The starting design is an antibody Fv directed at a zinc-ribbon domain containing protein from Burkholderiales, with both of its chains resting mainly against the target's loops. All structures described here are computer models, and the binding outcomes drawn from them are predictions, not measurements. Residues are numbered sequentially along each chain.

Target sequence: MSTLIDRTKWSDASRRSSGHYDAQATEYEGIRCQCRKCTRSFVFSAEEQKTTYEVEKRFVWYLPKYCKECIDGD

Starting design: VH: EVQLLESGGGLVQPGGSLRLSCAASGFTFKYSAMSWVRQAPGKGLEWVSAISQLGGNIYYADSVKGRFTISRDNSKNTLYLQMNSLRAEDTAVYYCAKDQYMLRILDFWGQGTLVTVSS VL: DIVMTQSPDSLAVSLGERATINCKSSQSLYPDYNDDNALAWYQQKPGQPPKLLIYWADLRASGVPDRFSGSGSGTDFTLTISSLQAEDVAVYYCQQSYTRQYTFGQGTKVEIK

This is the structural model for those sequences.
């Protein structure tokens, strides 16, 4: 599955964001996050980012707060 | 282990120029944004400038816009700050910091390099 | 610019006692796109660079002892050291990252009483 960034599929707000993902970046990269419930480190993968920003149209600065094992529907 | 080592500080007269360097190791440099933060002697912290992973986004504090230029060379794992038209109020220890761009936190800092601007 | 104001400027606390530092911002740090406040705390020990303690108001950075905790939302934030240790003597800074024009509080010096 391609991890290439397709900015045309971002929400309008994400495309206008001055703090959007690096303007020269061509691929998503895993981001290390900390789970708010169990406090363990987890990775917000490139594939998850593509779905989140391009399909679900979440704002490009959104980051998950819970690992998959601790998801509580936030 | 993340390591950041600043260099290039020194004594310079007002109106002069210096170029600071920050050598990075222990992480994939091109995947990290970077910031410069300064601290005048006996004073608090002042953010100066930031650059995204590939240089696509660059930001400056109003106090340095037009005088300072941030850049990076990802092939050399090095961050730079070109400081022109230096003023006495630019006297400070300059830290480079690893900037988690999407998290907007400065999670690792170097030891700093002192810049003194005086006659 | 978003102004960050800390109180007190300095604080003397007995070993093992609680230290509390407040930070106020001139505008809300709670962004619409996440419910994470864009507020971090840094510790700077004498002669050393700053070290990240807390981010998003209440998440401890890796390796930070449990005695450090952050709380608050919007414009009012607190750093708490539940049982002060000798190695906690430092200046503490809050920092907003709601905008890319990051700003820091003026710092709070913590000393042993």
């Amino acid at each position: 599955m391609s991890t290439l960034i397709d900015r045309t599929k971002w929400s309008d707000a994400s495309r206008r964001s001055s703090g959007h993902y690096d303007a020269q970046a061509t691929e998503y990269e895993g981001i290390r996050c900390q789970c708010r419930k169990c406090t363990r480190s987890f990775v917000f993968s490139a594939e998850e980012q593509k779905t989140t920003y391009e399909v679900e149209k979440r704002f490009v600065w959104y980051l998950p707060k819970y690992c998959k094992e601790c998801i509580d529907g936030d | 282990e993340v390591q950041l080592l600043e260099s290039g500080g020194g004594l310079v007269q007002p109106g002069g120029s210096l170029r600071l360097s920050c050598a990075a190791s222990g992480f994939t440099f091109k995947y990290s944004a970077m910031s410069w933060v300064r601290q005048a002697p006996g004073k608090g912290l002042e953010w100066v400038s930031a650059i995204s992973q590939l240089g696509g986004n660059i930001y400056y504090a109003d106090s340095v816009k037009g005088r300072f230029t941030i850049s990076r060379d990802n092939s050399k794992n090095t961050l730079y700050l070109q400081m022109n038209s230096l003023r006495a109020e630019d006297t400070a220890v300059y830290y480079c910091a690893k900037d988690q761009y999407m998290l907007r936190i400065l999670d690792f800092w170097g030891q700093g390099t002192l810049v003194t601007v005086s006659s | 610019d978003i102004v960050m104001t800390q109180s007190p400027d300095s604080l003397a606390v007995s070993l093992g006692e609680r230290a509390t530092i407040n930070c106020k911002s001139s505008q809300s740090l709670y962004p619409d796109y996440n419910d994470d406040n864009a507020l971090a705390w840094y510790q700077q020990k004498p002669g050393q660079p700053p070290k990240l303690l807390i981010y998003w108001a209440d998440l401890r950075a890796s390796g930070v002892p449990d005695r450090f905790s952050g709380s608050g939302s919007g414009t009012d934030f607190t750093l708490t050291i539940s049982s002060l240790q000798a190695e906690d003597v430092a200046v503490y800074y809050c920092q907003q990252s709601y905008t890319r024009q990051y700003t820091f509080g003026q710092g709070t010096k913590v000393e042993i009483k």

Heavy-chain CDR-H2 gathers around target Asp22, while CDR-H3 lies against target His20, Tyr21, Ile31 and Trp61. Light-chain CDR-L1 covers target Phe59, Trp61 and Tyr62, and light-chain aspartates form salt bridges with target Arg36 and Lys65. Each design is compared with the parent sequence, the best found up to that point.

The first design replaces heavy-chain arginine 104 with methionine and light-chain leucine 59 with valine, and neither it nor the parent sequence is predicted to be the better binder. Valine still reaches target Arg36, but methionine gives up the arginine's contact with target Trp61. Light-chain Asp35 also loses its salt bridge to target Lys65, while new hydrogen bonds to target Ser18 and His20 may compensate. Neither replacement is kept.

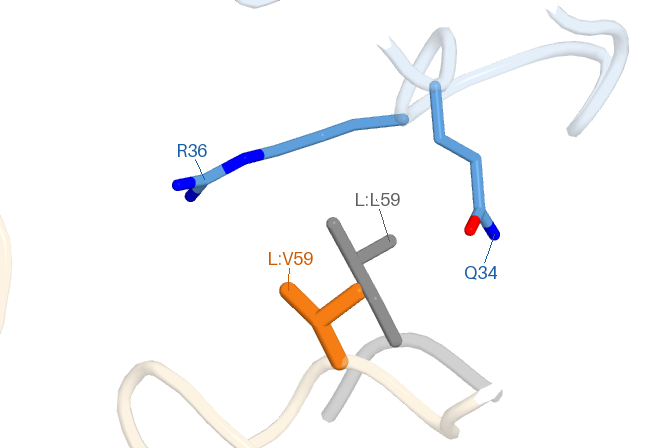
Light-chain leucine 59 to valine near target Gln34 and Arg36, with the old side chain gray, the new one orange and target residues blue. Here and below, any dashes link polar atoms that lie close in one sampled model; the text goes by what most predictions agree on, which may be fewer bonds.

If heavy-chain leucine 54 becomes glutamate, the complex is predicted to form far less readily. The leucine lies against target Asp22, Gln24 and Ala25 and hydrogen-bonds to Asp22 through its backbone. The variant cannot be placed reliably, but a carboxylate here would plausibly sacrifice nonpolar contact and repel Asp22.

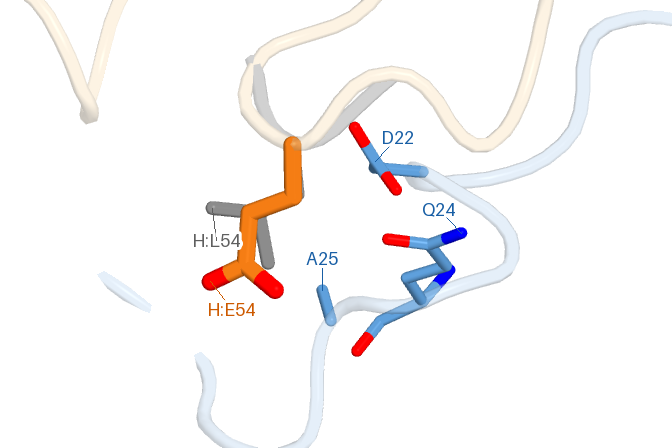
Heavy-chain leucine 54 to glutamate, overlaid on the parent's pose, beside target Asp22, Gln24 and Ala25.

Relative to the parent sequence, heavy-chain arginine 104 to lysine with light-chain tyrosine 33 to tryptophan seems in the models to leave complex formation essentially unaffected. Lysine still meets target Trp61, and the new tryptophan covers target Phe59 and Trp61 as tyrosine did. Both replacements conserve chemistry and contacts, and the parent is retained.

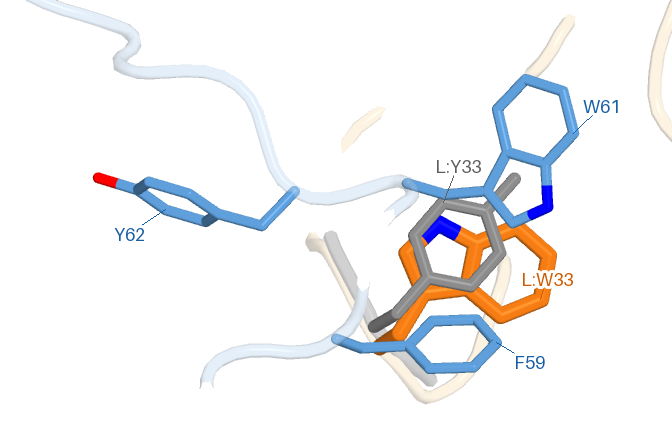
Light-chain tyrosine 33 to tryptophan beside target Phe59, Trp61 and Tyr62.

Between the parent sequence and a design with heavy-chain leucine 54 to asparagine, the parent is by far the better predicted binder. Again no dependable pose emerges. Because asparagine is neutral, repulsion cannot be the whole explanation at this position, and the loss of leucine's nonpolar surface against target Asp22, Gln24 and Ala25 is a likelier common cause.

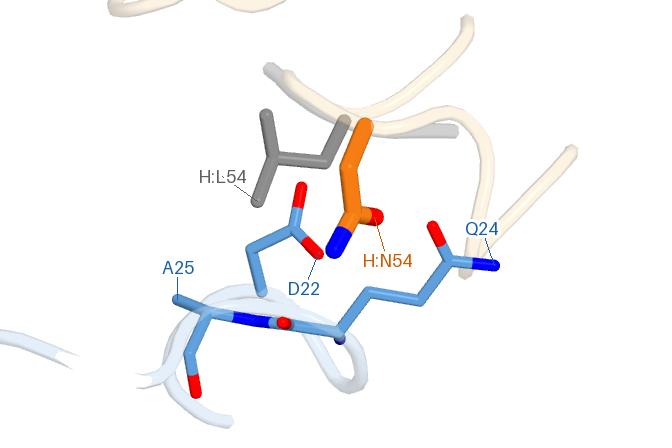
Heavy-chain leucine 54 to asparagine, overlaid on the parent's pose, with target Asp22, Gln24 and Ala25.

With heavy-chain glycine 55 to glutamine and tyrosine 101 to threonine, the complex is expected to form much less readily. In the parent, the glycine only grazes target Asp22 and the tyrosine rests against target His20. Glutamine may strain a turn suited to glycine, and threonine removes an aromatic ring, but the variant's placement is uncertain and the effects cannot be separated.

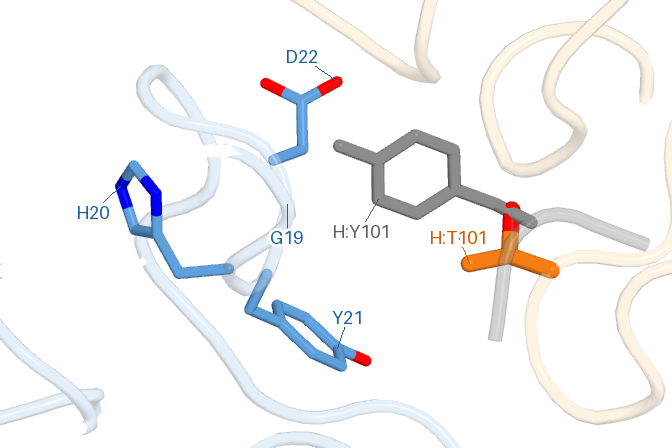
Heavy-chain tyrosine 101 to threonine, overlaid on the parent's pose, near target Gly19, His20, Tyr21 and Asp22.

Heavy-chain leucine 54 to aspartate, together with heavy-chain tyrosine 59 to asparagine, is predicted to disfavor complex formation strongly. The models settle on no trustworthy arrangement. Since the tyrosine only brushes target Gly19, suspicion falls on position 54, where another polar side chain takes leucine's place beside target Asp22, although the second replacement may contribute.

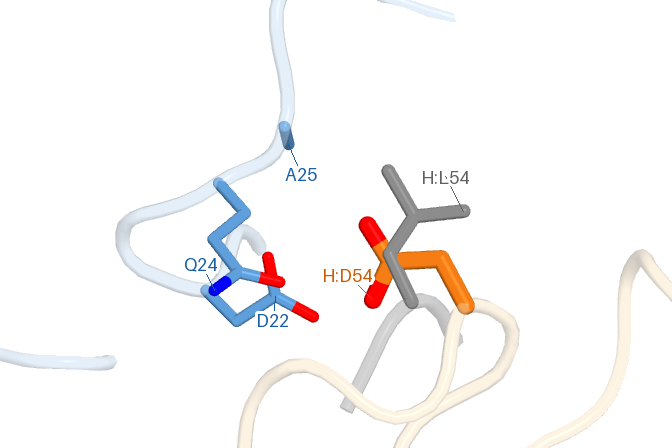
Heavy-chain leucine 54 to aspartate with target Asp22, Gln24 and Ala25.

Set against a design carrying heavy-chain glycine 56 to serine and light-chain asparagine 34 to valine, the parent sequence is the better predicted binder. The glycine skims target Asp22, Ala23 and Gln24, possibly leaving little room for a side chain, and the asparagine touches target Tyr62. Without a credible pose for the variant, neither replacement can be singled out.

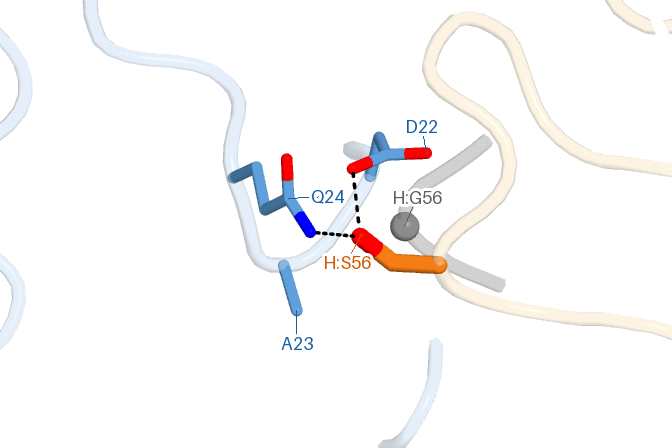
Heavy-chain glycine 56 to serine near target Asp22, Ala23 and Gln24.

If heavy-chain methionine 102 becomes tyrosine and light-chain proline 31 becomes phenylalanine, the complex is predicted to form more readily. Tyrosine keeps methionine's contacts with target Tyr21 and Ile31 and extends to His20. Light-chain position 31 makes no lasting contact before or after, yet nearby Asn34 now reaches target Leu63 and forms a backbone hydrogen bond with Lys65. Broader packing, a shifted CDR-L1 or both may be responsible. This design becomes the parent sequence.

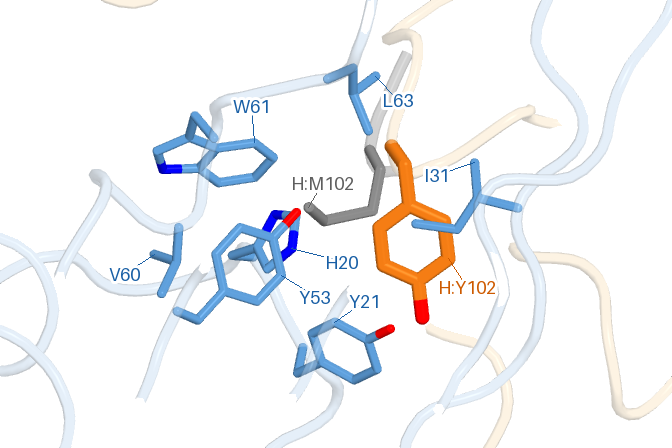
Heavy-chain methionine 102 to tyrosine among target His20, Tyr21, Ile31 and neighboring residues.

Relative to this parent, heavy-chain serine 52 to tyrosine with leucine 54 to asparagine appears in the models to disfavor complex formation. Tyrosine trades serine's hydrogen bond to target Asp22 for one to the Gly19 backbone, which heavy-chain Tyr101 ceases to make. Asparagine stays against target Asp22 but loses Gln24 and Ala25. Its earlier result alone makes it the likelier liability.

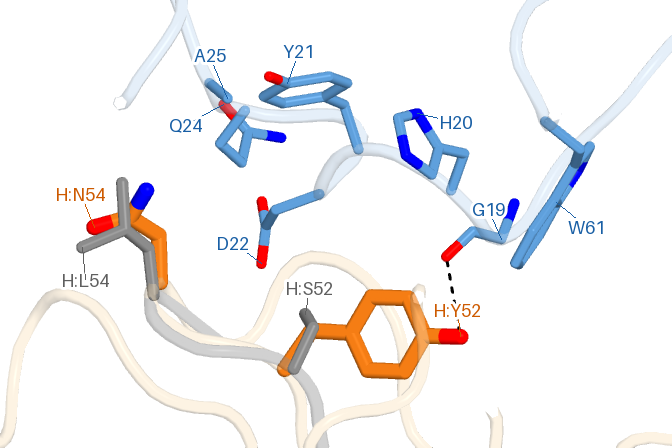
Heavy-chain leucine 54 to asparagine and serine 52 to tyrosine along target Gly19 to Asp22, Gln24 and Ala25.

Of the parent sequence and a design with light-chain aspartate 35 to glycine and leucine 59 to alanine, the parent is expected to bind better. Glycine keeps the backbone hydrogen bond to target Lys65 but cannot form the salt bridge, and alanine falls short of target Arg36. Light-chain Asn34 also loses target Leu63. The first design shed the same salt bridge without a net penalty, so these losses may matter collectively.

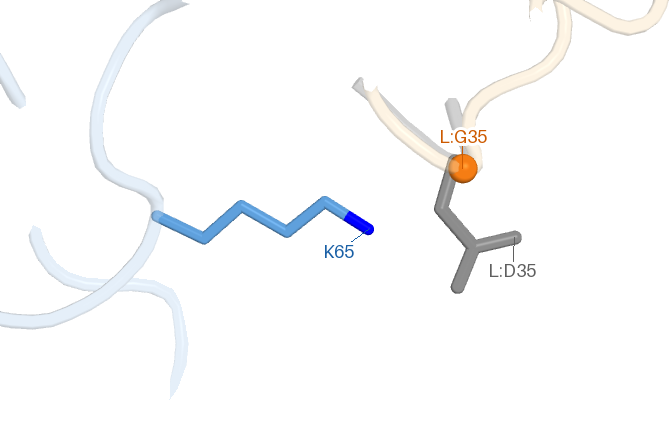
Light-chain aspartate 35 to glycine beside target Lys65.

When heavy-chain tyrosine 101 becomes asparagine and tyrosine 102 becomes arginine, the complex is predicted to form far more readily. Asparagine exchanges ring packing for hydrogen bonds to the backbone of target Gly19 and His20. Arginine preserves the contacts with target His20, Tyr21 and Ile31 and adds hydrogen bonds to Tyr21, Tyr53 and the Val60 backbone. Its long stem and polar tip seem suited to a largely nonpolar site containing hydrogen-bond acceptors, though the credit belongs to the pair. Both replacements enter the parent sequence.

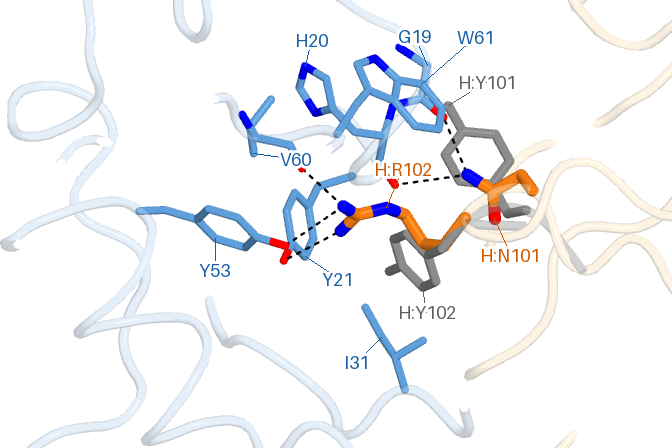
Heavy-chain tyrosine 102 to arginine and tyrosine 101 to asparagine with target Gly19, His20, Tyr21, Ile31, Tyr53 and Val60.

Heavy-chain asparagine 101 to tyrosine with arginine 102 to methionine, which restores the starting residues, is computed to disfavor complex formation strongly. Methionine touches target His20, Ile31, Trp61 and Leu63 but makes none of arginine's hydrogen bonds, and tyrosine bonds to the target backbone at Gly19 but not His20. Nonpolar contact apparently cannot substitute for this polar network.

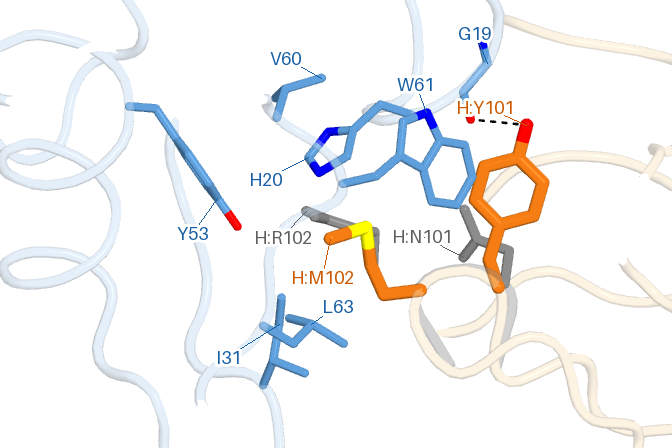
Heavy-chain arginine 102 to methionine and asparagine 101 to tyrosine near target Gly19, His20, Ile31, Trp61 and Leu63.

Compared with a design bearing heavy-chain leucine 103 to phenylalanine and light-chain asparagine 34 to threonine, the parent sequence is much the better predicted binder. Phenylalanine presses against target Ile31, Cys33 and Leu63, where leucine only skirted Arg32 and Leu63. Threonine loses asparagine's hydrogen bond to the target Leu63 backbone. Light-chain Tyr33 also leaves target Trp61, and light-chain Asp36 loses its salt bridge to target Arg36, suggesting that one or both replacements unseat CDR-L1.

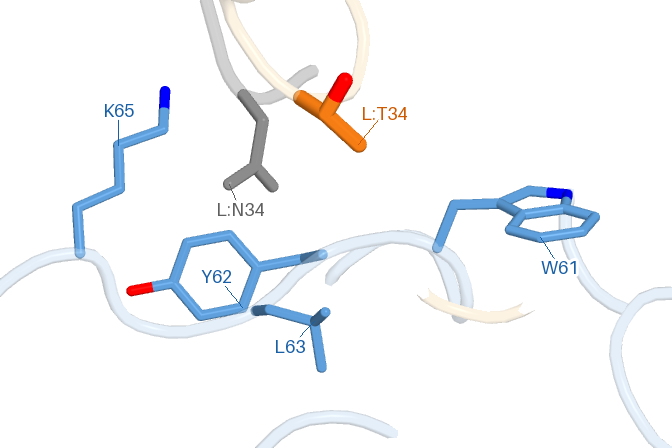
Light-chain asparagine 34 to threonine beside target Trp61, Tyr62, Leu63 and Lys65.

If heavy-chain leucine 54 becomes phenylalanine and arginine 104 becomes histidine, the modeled complex forms far less readily. Phenylalanine stays on target Asp22 but shifts from Gln24 to Ala25, and histidine still meets target Trp61. These local changes explain little. More tellingly, heavy-chain Arg102 loses its hydrogen bonds to target Tyr53 and Val60, an indirect effect that could stem from either replacement.

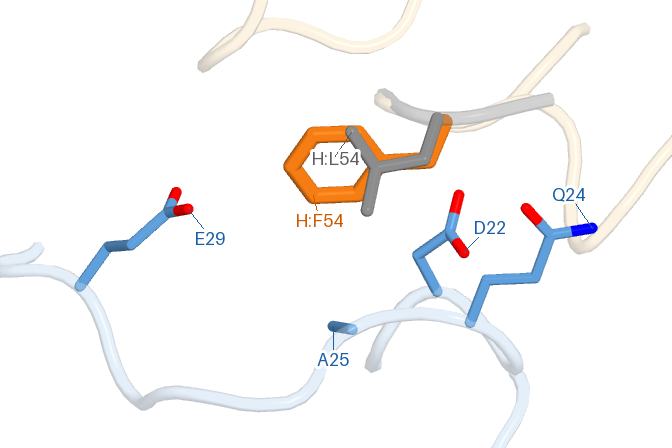
Heavy-chain leucine 54 to phenylalanine near target Asp22, Gln24, Ala25 and Glu29.

Relative to the parent sequence, heavy-chain arginine 102 to phenylalanine with light-chain leucine 59 to isoleucine is predicted to disfavor complex formation. Isoleucine maintains the contact with target Arg36. Phenylalanine lies against target His20, Ile31 and Leu63 but cannot reproduce the hydrogen bonds to Tyr21, Tyr53 and Val60. With heavy-chain Asn101 still present, this points to a contribution from arginine itself, although light-chain Trp56 also loses target Leu63.

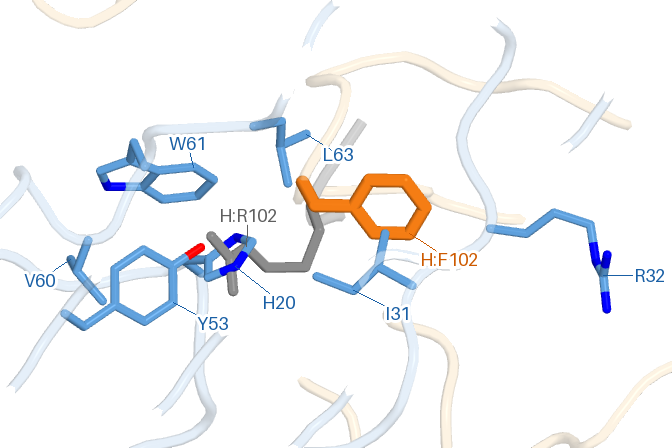
Heavy-chain arginine 102 to phenylalanine among target His20, Ile31, Tyr53, Val60 and Leu63.

Of the parent sequence and a design with heavy-chain serine 52 to tyrosine alone, the variant is the better predicted binder. The ring spreads across target Gly19, Tyr21 and Asp22, and a hydrogen bond to the Gly19 backbone replaces serine's bond to Asp22. Heavy-chain Asn101 gives up its own bond to Gly19, so the gain probably comes from broader packing. This supports blaming Asn54 for the earlier paired result, although CDR-H3 has since changed. The replacement is kept.

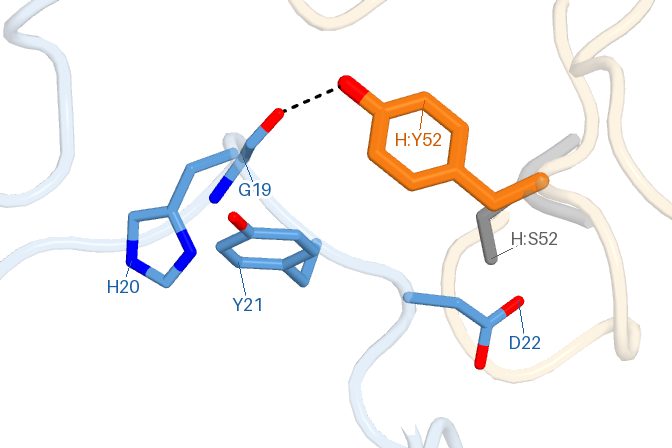
Heavy-chain serine 52 to tyrosine with target Gly19, His20, Tyr21 and Asp22.

This last design is the best overall, with a confidently modeled interface and far better predicted binding than the starting design. It carries heavy-chain Tyr52, Asn101 and Arg102 and light-chain Phe31.

Final design: VH: EVQLLESGGGLVQPGGSLRLSCAASGFTFKYSAMSWVRQAPGKGLEWVSAIYQLGGNIYYADSVKGRFTISRDNSKNTLYLQMNSLRAEDTAVYYCAKDQNRLRILDFWGQGTLVTVSS VL: DIVMTQSPDSLAVSLGERATINCKSSQSLYFDYNDDNALAWYQQKPGQPPKLLIYWADLRASGVPDRFSGSGSGTDFTLTISSLQAEDVAVYYCQQSYTRQYTFGQGTKVEIK

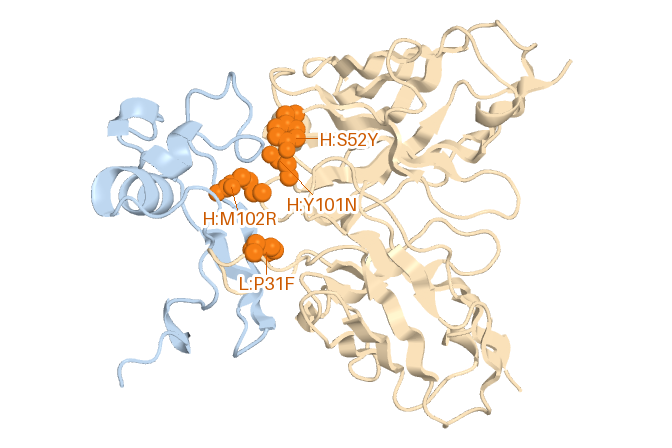
The final complex, with the target pale blue, the binder pale orange and side chains that differ from the start shown as orange spheres.

Against this target, the predictions favor a long hydrogen-bond donor, arginine, at heavy-chain position 102, packing beside target His20, Tyr21 and Ile31 while reaching Tyr53 and the Val60 backbone. It is best accompanied by a small polar asparagine at 101 that bonds to the target His20 backbone. In CDR-H2 they favor tyrosine at 52, leucine at 54 and, more tentatively, glycines at 55 and 56, whose backbones engage target Asp22. In the light chain they favor an aromatic residue at 33 against target Phe59 and Trp61, asparagine at 34 along target Tyr62 and Leu63, and Asp36 with an aliphatic residue larger than alanine at 59 beside target Arg36. The benefit of light-chain Phe31 alone is untested.

The predictions argue most clearly against polar or acidic side chains at heavy-chain 54 and against exchanging Arg102 for a purely nonpolar residue. Phenylalanine at heavy-chain 54 or 103, tried only in combination, also warrants caution, since the added bulk coincides with the loss of polar contacts elsewhere in the interface.